# Mutating a minibinder against a viral 8-oxo-dGTP diphosphatase

The target was an 8-oxo-dGTP diphosphatase from a viral metagenome.

Target sequence: MKVACGIMFDNANKILMGLRSDKGQNPNFWEFPGGKCEANETLEDCLHREWMEELNLKIKIEKLLHVSKSEDIECYFFIGKILDLGNLHVNVHQYVSFYDIEQLNQIRLFEDDRNIIPLLKN

Starting minibinder: MLSLEEIRKQMIAVERRIKYLGEADDRLAARLESLGRQAEEQGGSESDLELFRNTRDLYASQREAREREEAAEQQ

This is the structural model for those sequences.
Amino acid sequence: MKVACGIMFDNANKILMGLRSDKGQNPNFWEFPGGKCEANETLEDCLHREWMEELNLKIKIEKLLHVSKSEDIECYFFIGKILDLGNLHVNVHQYVSFYDIEQLNQIRLFEDDRNIIPLLKN
Amino acid sequence: MLSLEEIRKQMIAVERRIKYLGEADDRLAARLESLGRQAEEQGGSESDLELFRNTRDLYASQREAREREEAAEQQ
Repeated sequence: MKVACGIMFDNANKILMGLRSDKGQNPNFWEFPGGKCEANETLEDCLHREWMEELNLKIKIEKLLHVSKSEDIECYFFIGKILDLGNLHVNVHQYVSFYDIEQLNQIRLFEDDRNIIPLLKN
Repeated sequence: MLSLEEIRKQMIAVERRIKYLGEADDRLAARLESLGRQAEEQGGSESDLELFRNTRDLYASQREAREREEAAEQQ
């Protein structure tokens, strides 16, 4: 299974993170928004679709930063930019927030996402 | 016997199965608890133990969500 995740910067160079909303008792994990790739779509098409579905946001994908492979699951982390925040609508997450890279160490992340932080530092 | 590095890799694999496959069966629970015990026995760091606790929280949340879904389907 392939998953596409987006590390997307706004005009202030902050990263959009989504707080997962699971029904029932949710441990409140933050994530780089994304989702499972469907049959007959590219990973980039998947990421464009997931960001539109989850956030109503158009993005510009600039590069593939990292691939995390484990067992039968492959996660592809793309870097890019949000084109226009004026259309932001939070459809899936509890809410979203914008973070500096340094602030990401202070929130509860999935370990795959936390492993991205060192790769973002110059 | 698994190294701490391999235990961490296996814990992340469990996290992915919960997050992306929605798994929360008894086999996954046993795997998770075994990894947690091994991390403690190998002298795991606070970071290793925090990963275990976070993954256990994720499992419990997913398990509860599945049980709620199953109950709703029986109504």

All structures and changes in binding described here were computed, and none was measured in the laboratory.

## p.Glu15Thr and p.Arg31Lys

The first candidate, with p.Glu15Thr in helix 1 and p.Arg31Lys in helix 2, scored below the starting design. Glu15 had packed against target Phe110 and Glu111 and hydrogen-bonded to the nearby backbone, whereas the shorter threonine only grazed Phe110. Lys31 lost arginine's salt bridge to target Glu71. Either loss could have mattered, and the starting design remained the current lead.

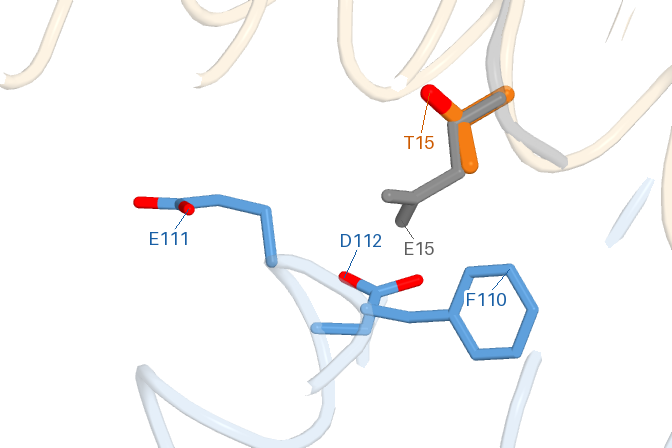
p.Glu15Thr beside target Phe110, Glu111 and Asp112, with the old side chain gray, the new one orange and target residues blue. Only one of the repeated predictions is pictured each time, with dashes for its possible hydrogen bonds; the text follows the consensus of the predictions, so the two can differ.

## p.Arg31Tyr and p.Leu58Tyr

With p.Arg31Tyr and p.Leu58Tyr, the modelled interaction got much weaker. The binder could not be placed reliably, so its new contacts were unknown. Tyrosine lacked the charge that paired Arg31 with target Glu71, and it may have been too bulky where Leu58, in helix 3, rested against target Phe110.

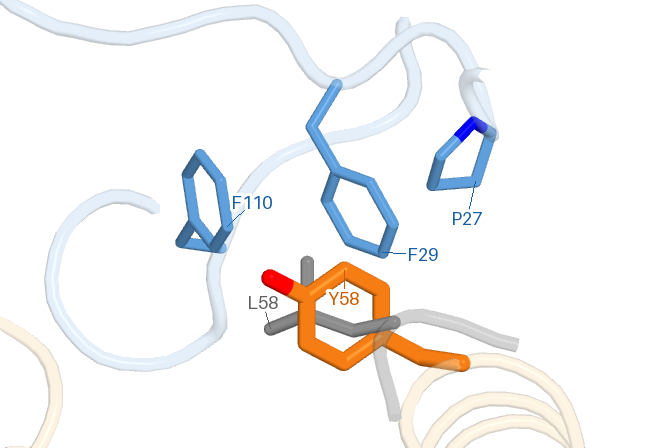
p.Leu58Tyr overlaid on the earlier pose, near target Pro27, Phe29 and Phe110.

## p.Asp57Lys

The helix 3 mutation p.Asp57Lys made a far poorer predicted binder. Asp57 had touched target Pro27 and formed a salt bridge with target Arg108, but lysine held no stable contact. Binder Asn54 also lost its contacts with target Phe29 and Arg108. Facing an arginine with another positive charge probably unsettled this whole patch.

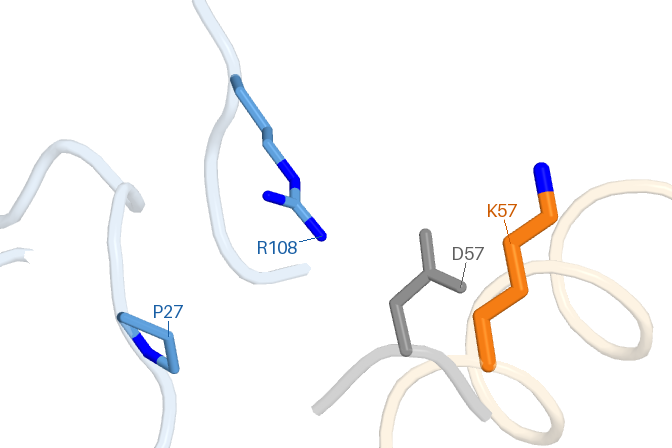
p.Asp57Lys with target Pro27 and Arg108.

## p.Arg31Tyr and p.Glu64Ala

Pairing p.Arg31Tyr with p.Glu64Ala scored about level with the current lead, which was retained. Position 31 gave up its salt bridge to target Glu71, and position 64, in helix 3, stopped touching target Gln25. Both contacts therefore looked dispensable. Because Tyr31 was tolerated here, Tyr58 became the likelier cause of the earlier drop.

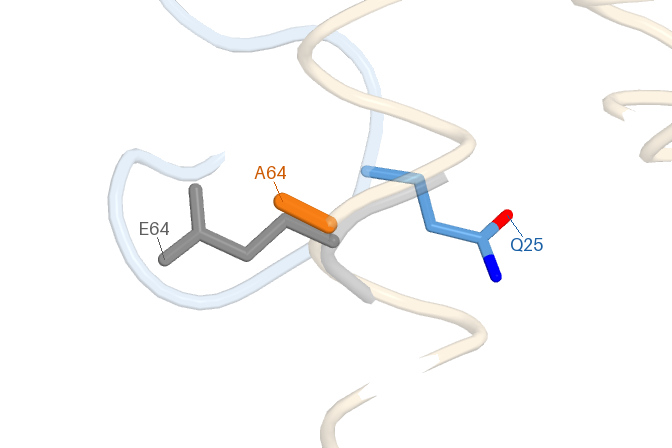
p.Glu64Ala next to target Gln25.

## p.Ile12Thr and p.Lys19Arg

A candidate carrying p.Ile12Thr and p.Lys19Arg, both in helix 1, was predicted to bind far better. Thr12 packed against target Glu111, as isoleucine had. Arg19 kept lysine's salt bridges to target Glu31 and Asp113 and its packing on Phe110, despite lying close to the target's positive Arg20.

Arginine's broad, flat charged group may have spanned the two acids more effectively, and threonine may have suited a charged neighbour better than isoleucine did. The two effects could not be separated, and both mutations entered the current lead.

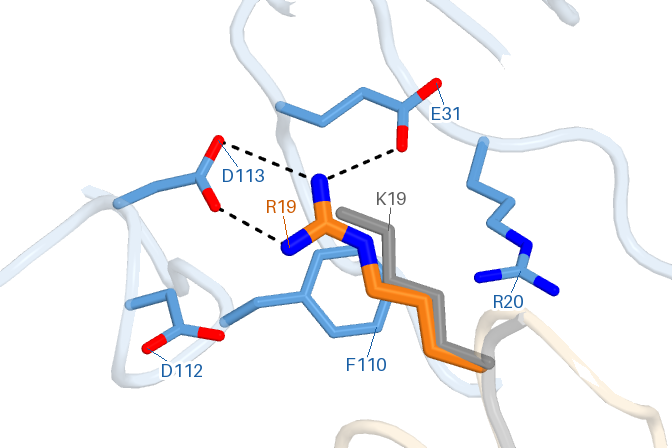
p.Lys19Arg among target Arg20, Glu31, Phe110, Asp112 and Asp113.

## p.Tyr20Glu and p.Glu64Arg

Introducing p.Tyr20Glu and p.Glu64Arg gave a candidate that underperformed badly in silico, with no dependable binding position. Binder Tyr20, in helix 1, had lain against target Val3, Ile73 and Cys75, a hydrophobic patch where a charged glutamate would be costly to bury. Glu64 had contacted target Gly24 and Gln25. Its earlier tolerance of alanine pointed toward position 20, though an arginine could have brought problems of its own.

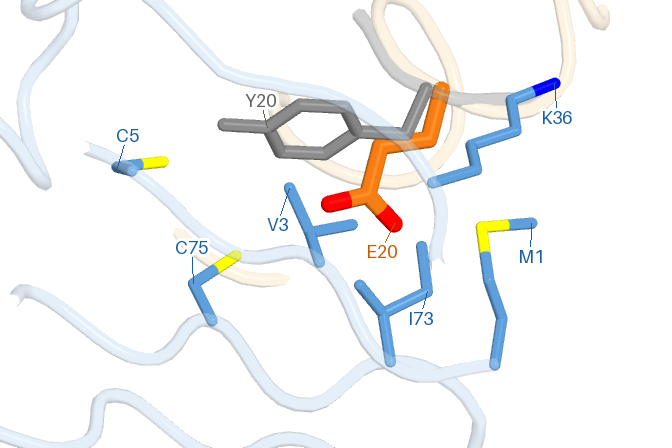
p.Tyr20Glu superimposed on the earlier pose, with target Met1, Val3, Cys5, Lys36, Ile73 and Cys75.

## p.Arg16Tyr and p.Asp57His

The combination of p.Arg16Tyr and p.Asp57His scored far below the current lead, and its placement was uncertain. Arg16, in helix 1, had run along target Ser68, Ser70 and Ile73 and paired with Asp112, while Asp57 had paired with target Arg108. Neither ring could be expected to reproduce those salt bridges, and each mutation's share of the loss was unclear.

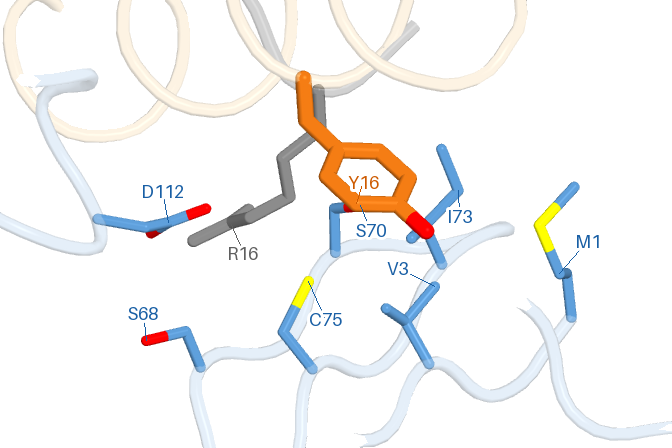
p.Arg16Tyr laid onto the earlier pose, near target Ser68, Ser70, Ile73 and Asp112.

## p.Glu15Lys and p.Glu64Tyr

After p.Glu15Lys and p.Glu64Tyr, the modelled interaction became much weaker. Lys15 formed salt bridges with target Glu111 and Asp112, but lost glutamate's hydrogen bond to the Glu111 backbone. Tyr64 let go of target Gly24 and Gln25. The binder also shifted, and its Arg8 and Thr12 left target Glu111. New charge pairs apparently did not make up for the disturbed fit.

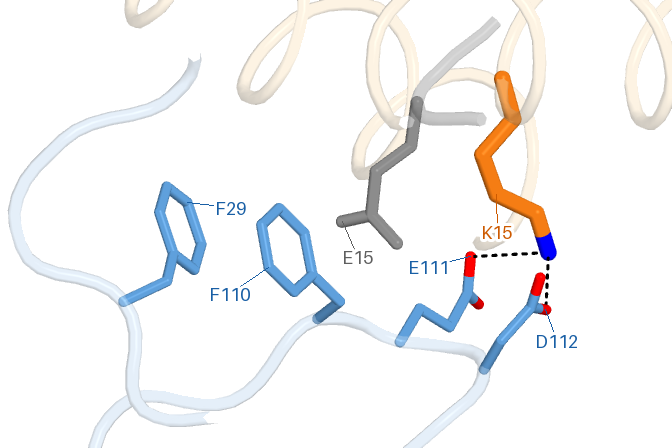
p.Glu15Lys with target Phe29, Phe110, Glu111 and Asp112.

## p.Arg19Tyr and p.Ala65Gln

Together, p.Arg19Tyr and p.Ala65Gln were predicted to bind far worse. Tyr19 packed against target Arg20, Asn26 and Phe110 and hydrogen-bonded to Glu31, but arginine's salt bridges to Glu31 and Asp113 were gone. In helix 3, Ala65 had sat against target Lys23, whereas glutamine only brushed Gly24 and Gln25. A large neutral ring may have fitted the acidic site poorly, although Gln65 could have contributed.

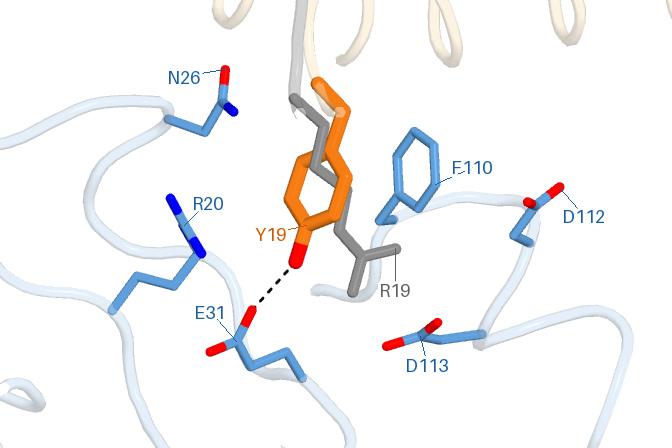
p.Arg19Tyr surrounded by target Arg20, Asn26, Glu31, Phe110 and Asp113.

## p.Arg16Asn and p.Tyr20Ala

The candidate with p.Arg16Asn and p.Tyr20Ala was a much poorer predicted binder and had no reliable arrangement on the target. Asparagine lacked the length and charge with which Arg16 had reached target Asp112. Alanine could hardly cover target Val3, Ile73 and Cys75 as tyrosine had. Both replacements of Tyr20 had thus accompanied a steep decline, though neither was tested alone.

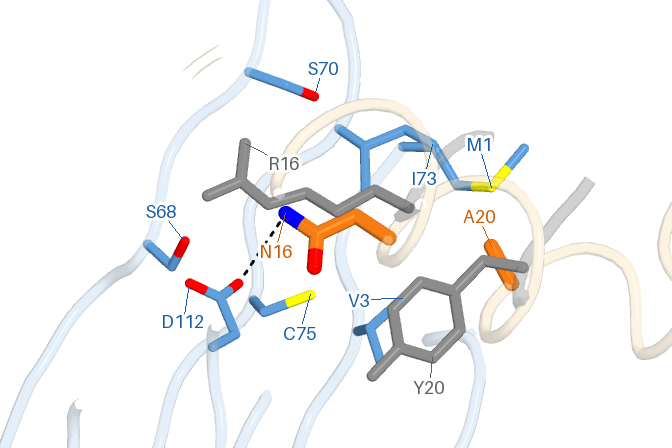
p.Arg16Asn and p.Tyr20Ala with target Val3, Ser68, Ser70, Ile73, Cys75 and Asp112.

## p.Ala13Thr

On its own, p.Ala13Thr in helix 1 underperformed the current lead in silico. Alanine and threonine both only skimmed target Ser70, so the local contacts did not explain the result. Threonine's branched side chain is less favorable in a helix, which may have played a part.

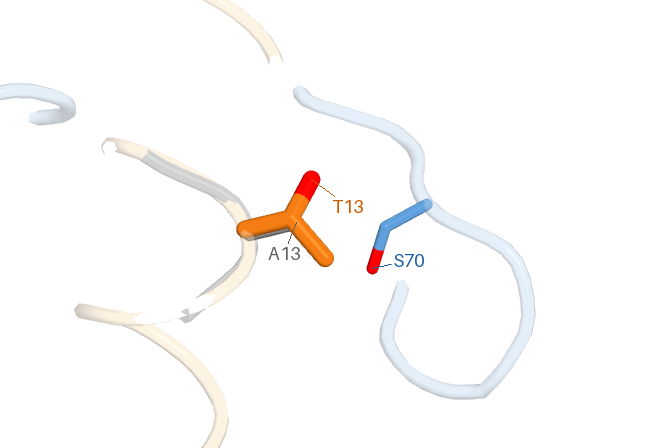
p.Ala13Thr beside target Ser70.

## p.Glu15Gln

With p.Glu15Gln, the modelled interaction got stronger, and this candidate became the current lead. Glutamine kept the packing on target Glu111 and the hydrogen bond to its backbone, though not the packing on Phe110. The likely advantage was that it preserved glutamate's shape while removing a negative charge beside target Glu111 and Asp112. Neither threonine nor lysine had kept that backbone bond.

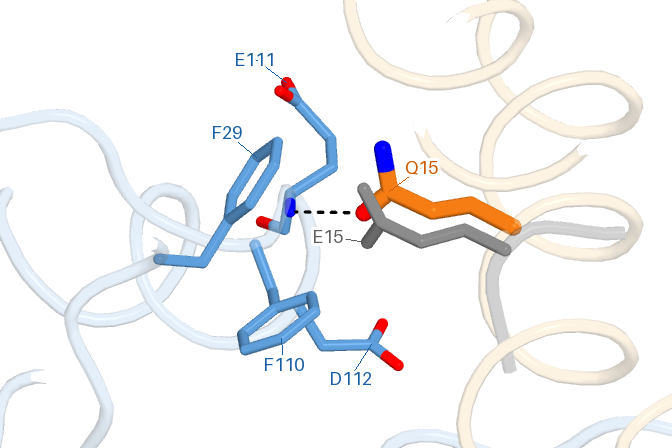
p.Glu15Gln alongside target Phe29, Phe110, Glu111 and Asp112.

## p.Ala13Thr and p.Arg16Lys

Adding p.Ala13Thr and p.Arg16Lys left predicted binding essentially unchanged, and neither was carried forward. Thr13 packed against target Ser70 and Glu71, where alanine had lacked a steady contact. Lys16 preserved arginine's salt bridge to target Asp112 and hydrogen-bonded to Ser68 and Ser70. A gain from lysine might have offset a cost from threonine, but this pairing could not establish that.

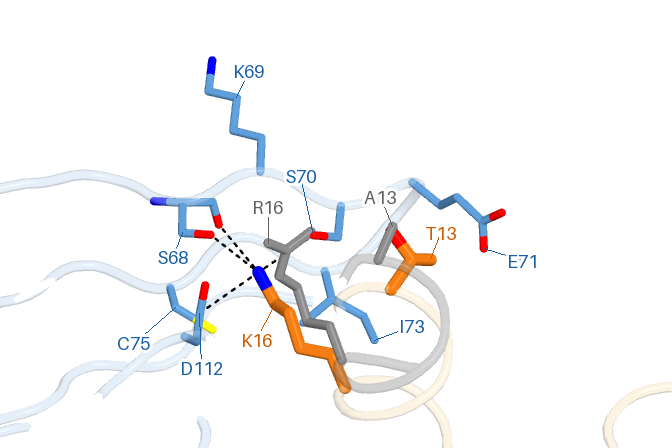
p.Arg16Lys and p.Ala13Thr near target Ser68, Ser70, Glu71, Ile73 and Asp112.

## p.Thr12Gly and p.Arg16Leu

The mutations p.Thr12Gly and p.Arg16Leu scored about the same as the current lead and were set aside. Gly12 scarcely reached target Glu111, which threonine had packed against. Leu16 touched only target Asp112, giving up arginine's salt bridge and its hydrogen bonds to Lys69 and Ser70. Binder Arg17 and Arg31 gained salt bridges to target Glu71, perhaps compensating. A charge at position 16 was evidently not essential here.

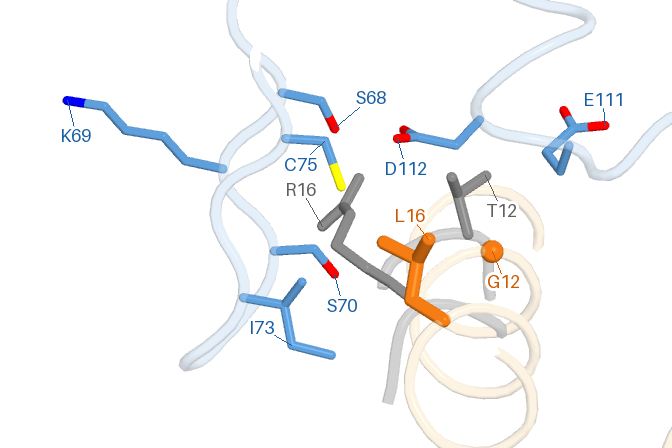
p.Arg16Leu and p.Thr12Gly with target Ser68, Lys69, Ser70, Ile73, Glu111 and Asp112.

## p.Arg16Lys and p.Arg19Asn

Combining p.Arg16Lys with p.Arg19Asn gave a comparable predicted binder, so the current lead stood. Lys16 again bonded to target Ser68, Ser70 and Asp112. Asn19 kept the packing on target Phe110 but lost the salt bridges to Glu31 and Asp113. Either those bridges mattered less than they appeared to, or Lys16 and new contacts with target Glu71 made up for them.

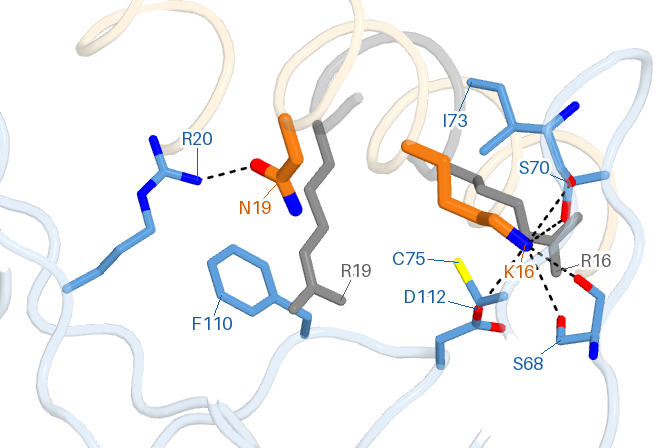
p.Arg16Lys and p.Arg19Asn with target Arg20, Ser68, Ser70, Phe110 and Asp112.

## p.Arg19Tyr and p.Leu21Ile

The helix 1 pair p.Arg19Tyr and p.Leu21Ile scored far below the current lead. Ile21 touched target Met1 and Ile73 just as leucine had, which cast suspicion on Tyr19. It again lost both of arginine's salt bridges, instead packing and hydrogen-bonding against target Arg20 and Glu31. Since the small, neutral asparagine had been tolerated, tyrosine's bulk was a more plausible problem than lost charge alone.

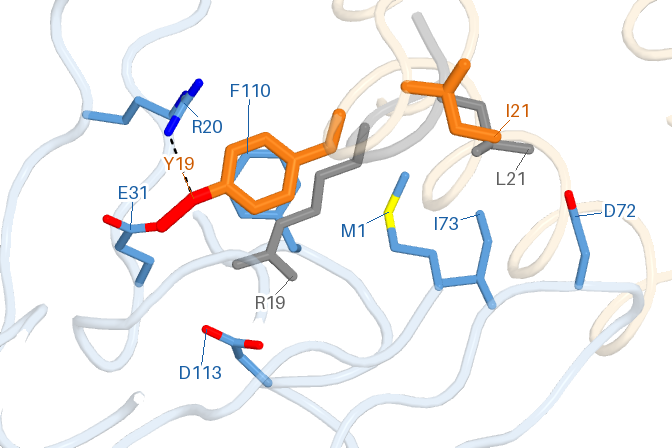
p.Arg19Tyr and p.Leu21Ile with target Met1, Arg20, Glu31, Ile73, Phe110 and Asp113.

## p.Gln15His and p.Leu51His

A candidate bearing p.Gln15His and p.Leu51His was predicted to bind much worse. His15 kept the hydrogen bond to the target Glu111 backbone and added packing on Phe110. His51, in helix 3, touched target Glu111 as leucine had. These contacts offered little explanation, although binder Thr12 lost its hold on Glu111, hinting that two rings crowded the site.

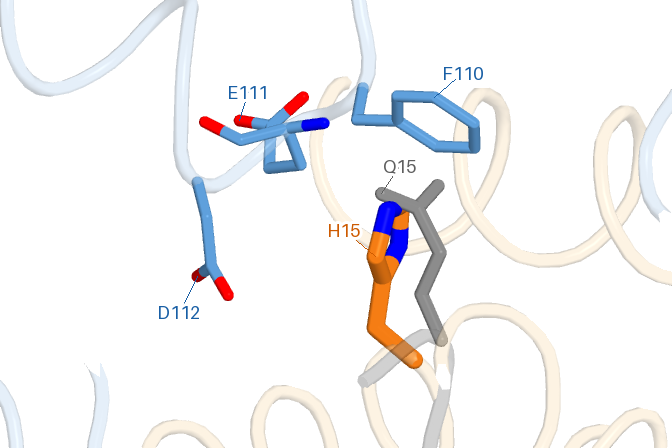
p.Gln15His near target Phe110, Glu111 and Asp112.

## p.Arg16Lys and p.Asp48Leu

With p.Arg16Lys and p.Asp48Leu, the candidate outperformed the current lead in silico and replaced it. Lys16 kept the salt bridge to target Asp112 and the hydrogen bond to Ser70, and traded arginine's bond to the Lys69 backbone for bonds to Ser68.

Position 48, in helix 3, had no lasting target contact as either residue. Leucine may have stabilized the helix, or helped by removing negative charge near a largely acidic site. Lys16 had also appeared in two candidates with unchanged outcomes, so it could not take the credit alone.

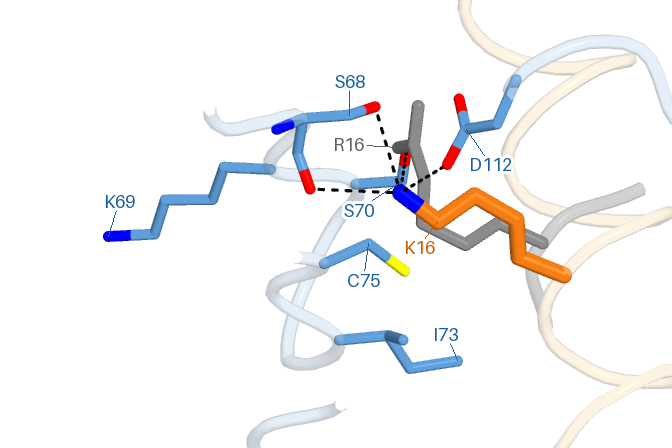
p.Arg16Lys with target Ser68, Lys69, Ser70, Ile73, Cys75 and Asp112.

## The final design

The best design carried p.Ile12Thr, p.Glu15Gln, p.Arg16Lys, p.Lys19Arg and p.Asp48Leu. It had a confidently modelled interface and was predicted to bind far better than the starting design.

Final sequence: MLSLEEIRKQMTAVQKRIRYLGEADDRLAARLESLGRQAEEQGGSESLLELFRNTRDLYASQREAREREEAAEQQ

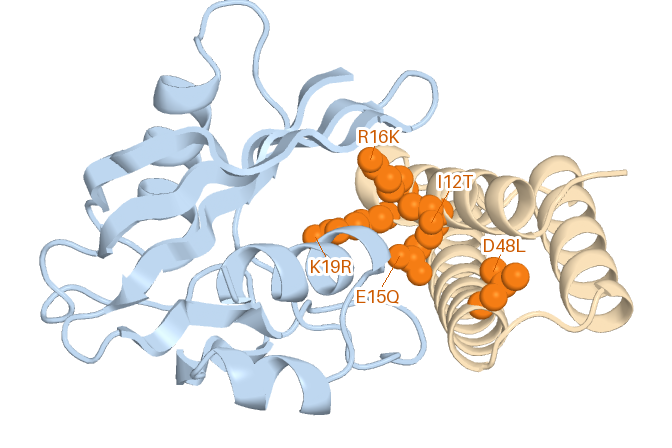
The final complex, with the target pale blue, the binder pale orange and side chains that differ from the start as orange spheres.

## What the predictions favored

Helix 1 carried much of the interface. At binder position 15, the predictions favored a neutral glutamine bonding to the backbone of target Glu111. At position 19 they favored arginine between target Glu31 and Asp113, though asparagine was tolerated. Lysine at position 16 served target Ser68, Ser70 and Asp112, but arginine and leucine were also workable. Tyr20 covered the hydrophobic patch around target Val3 and Cys75, and was never replaced without a large predicted loss.

In helix 3, the predictions favored an acid at position 57 facing target Arg108, with leucine at 58 against target Phe29 and Phe110. Binder positions 12, 31 and 64 were more forgiving.

The clearest change to avoid was a positive charge at position 57, and threonine at 13 was also unfavorable on its own. Evidence from paired mutations further argued against rings at 15, 16, 19, 51, 57 and 58, lysine or threonine at 15, and a small or charged residue at 20. Overall, the predictions favored keeping the Tyr20 and Asp57 anchors and making modest, shape-preserving changes beside the target's acidic residues.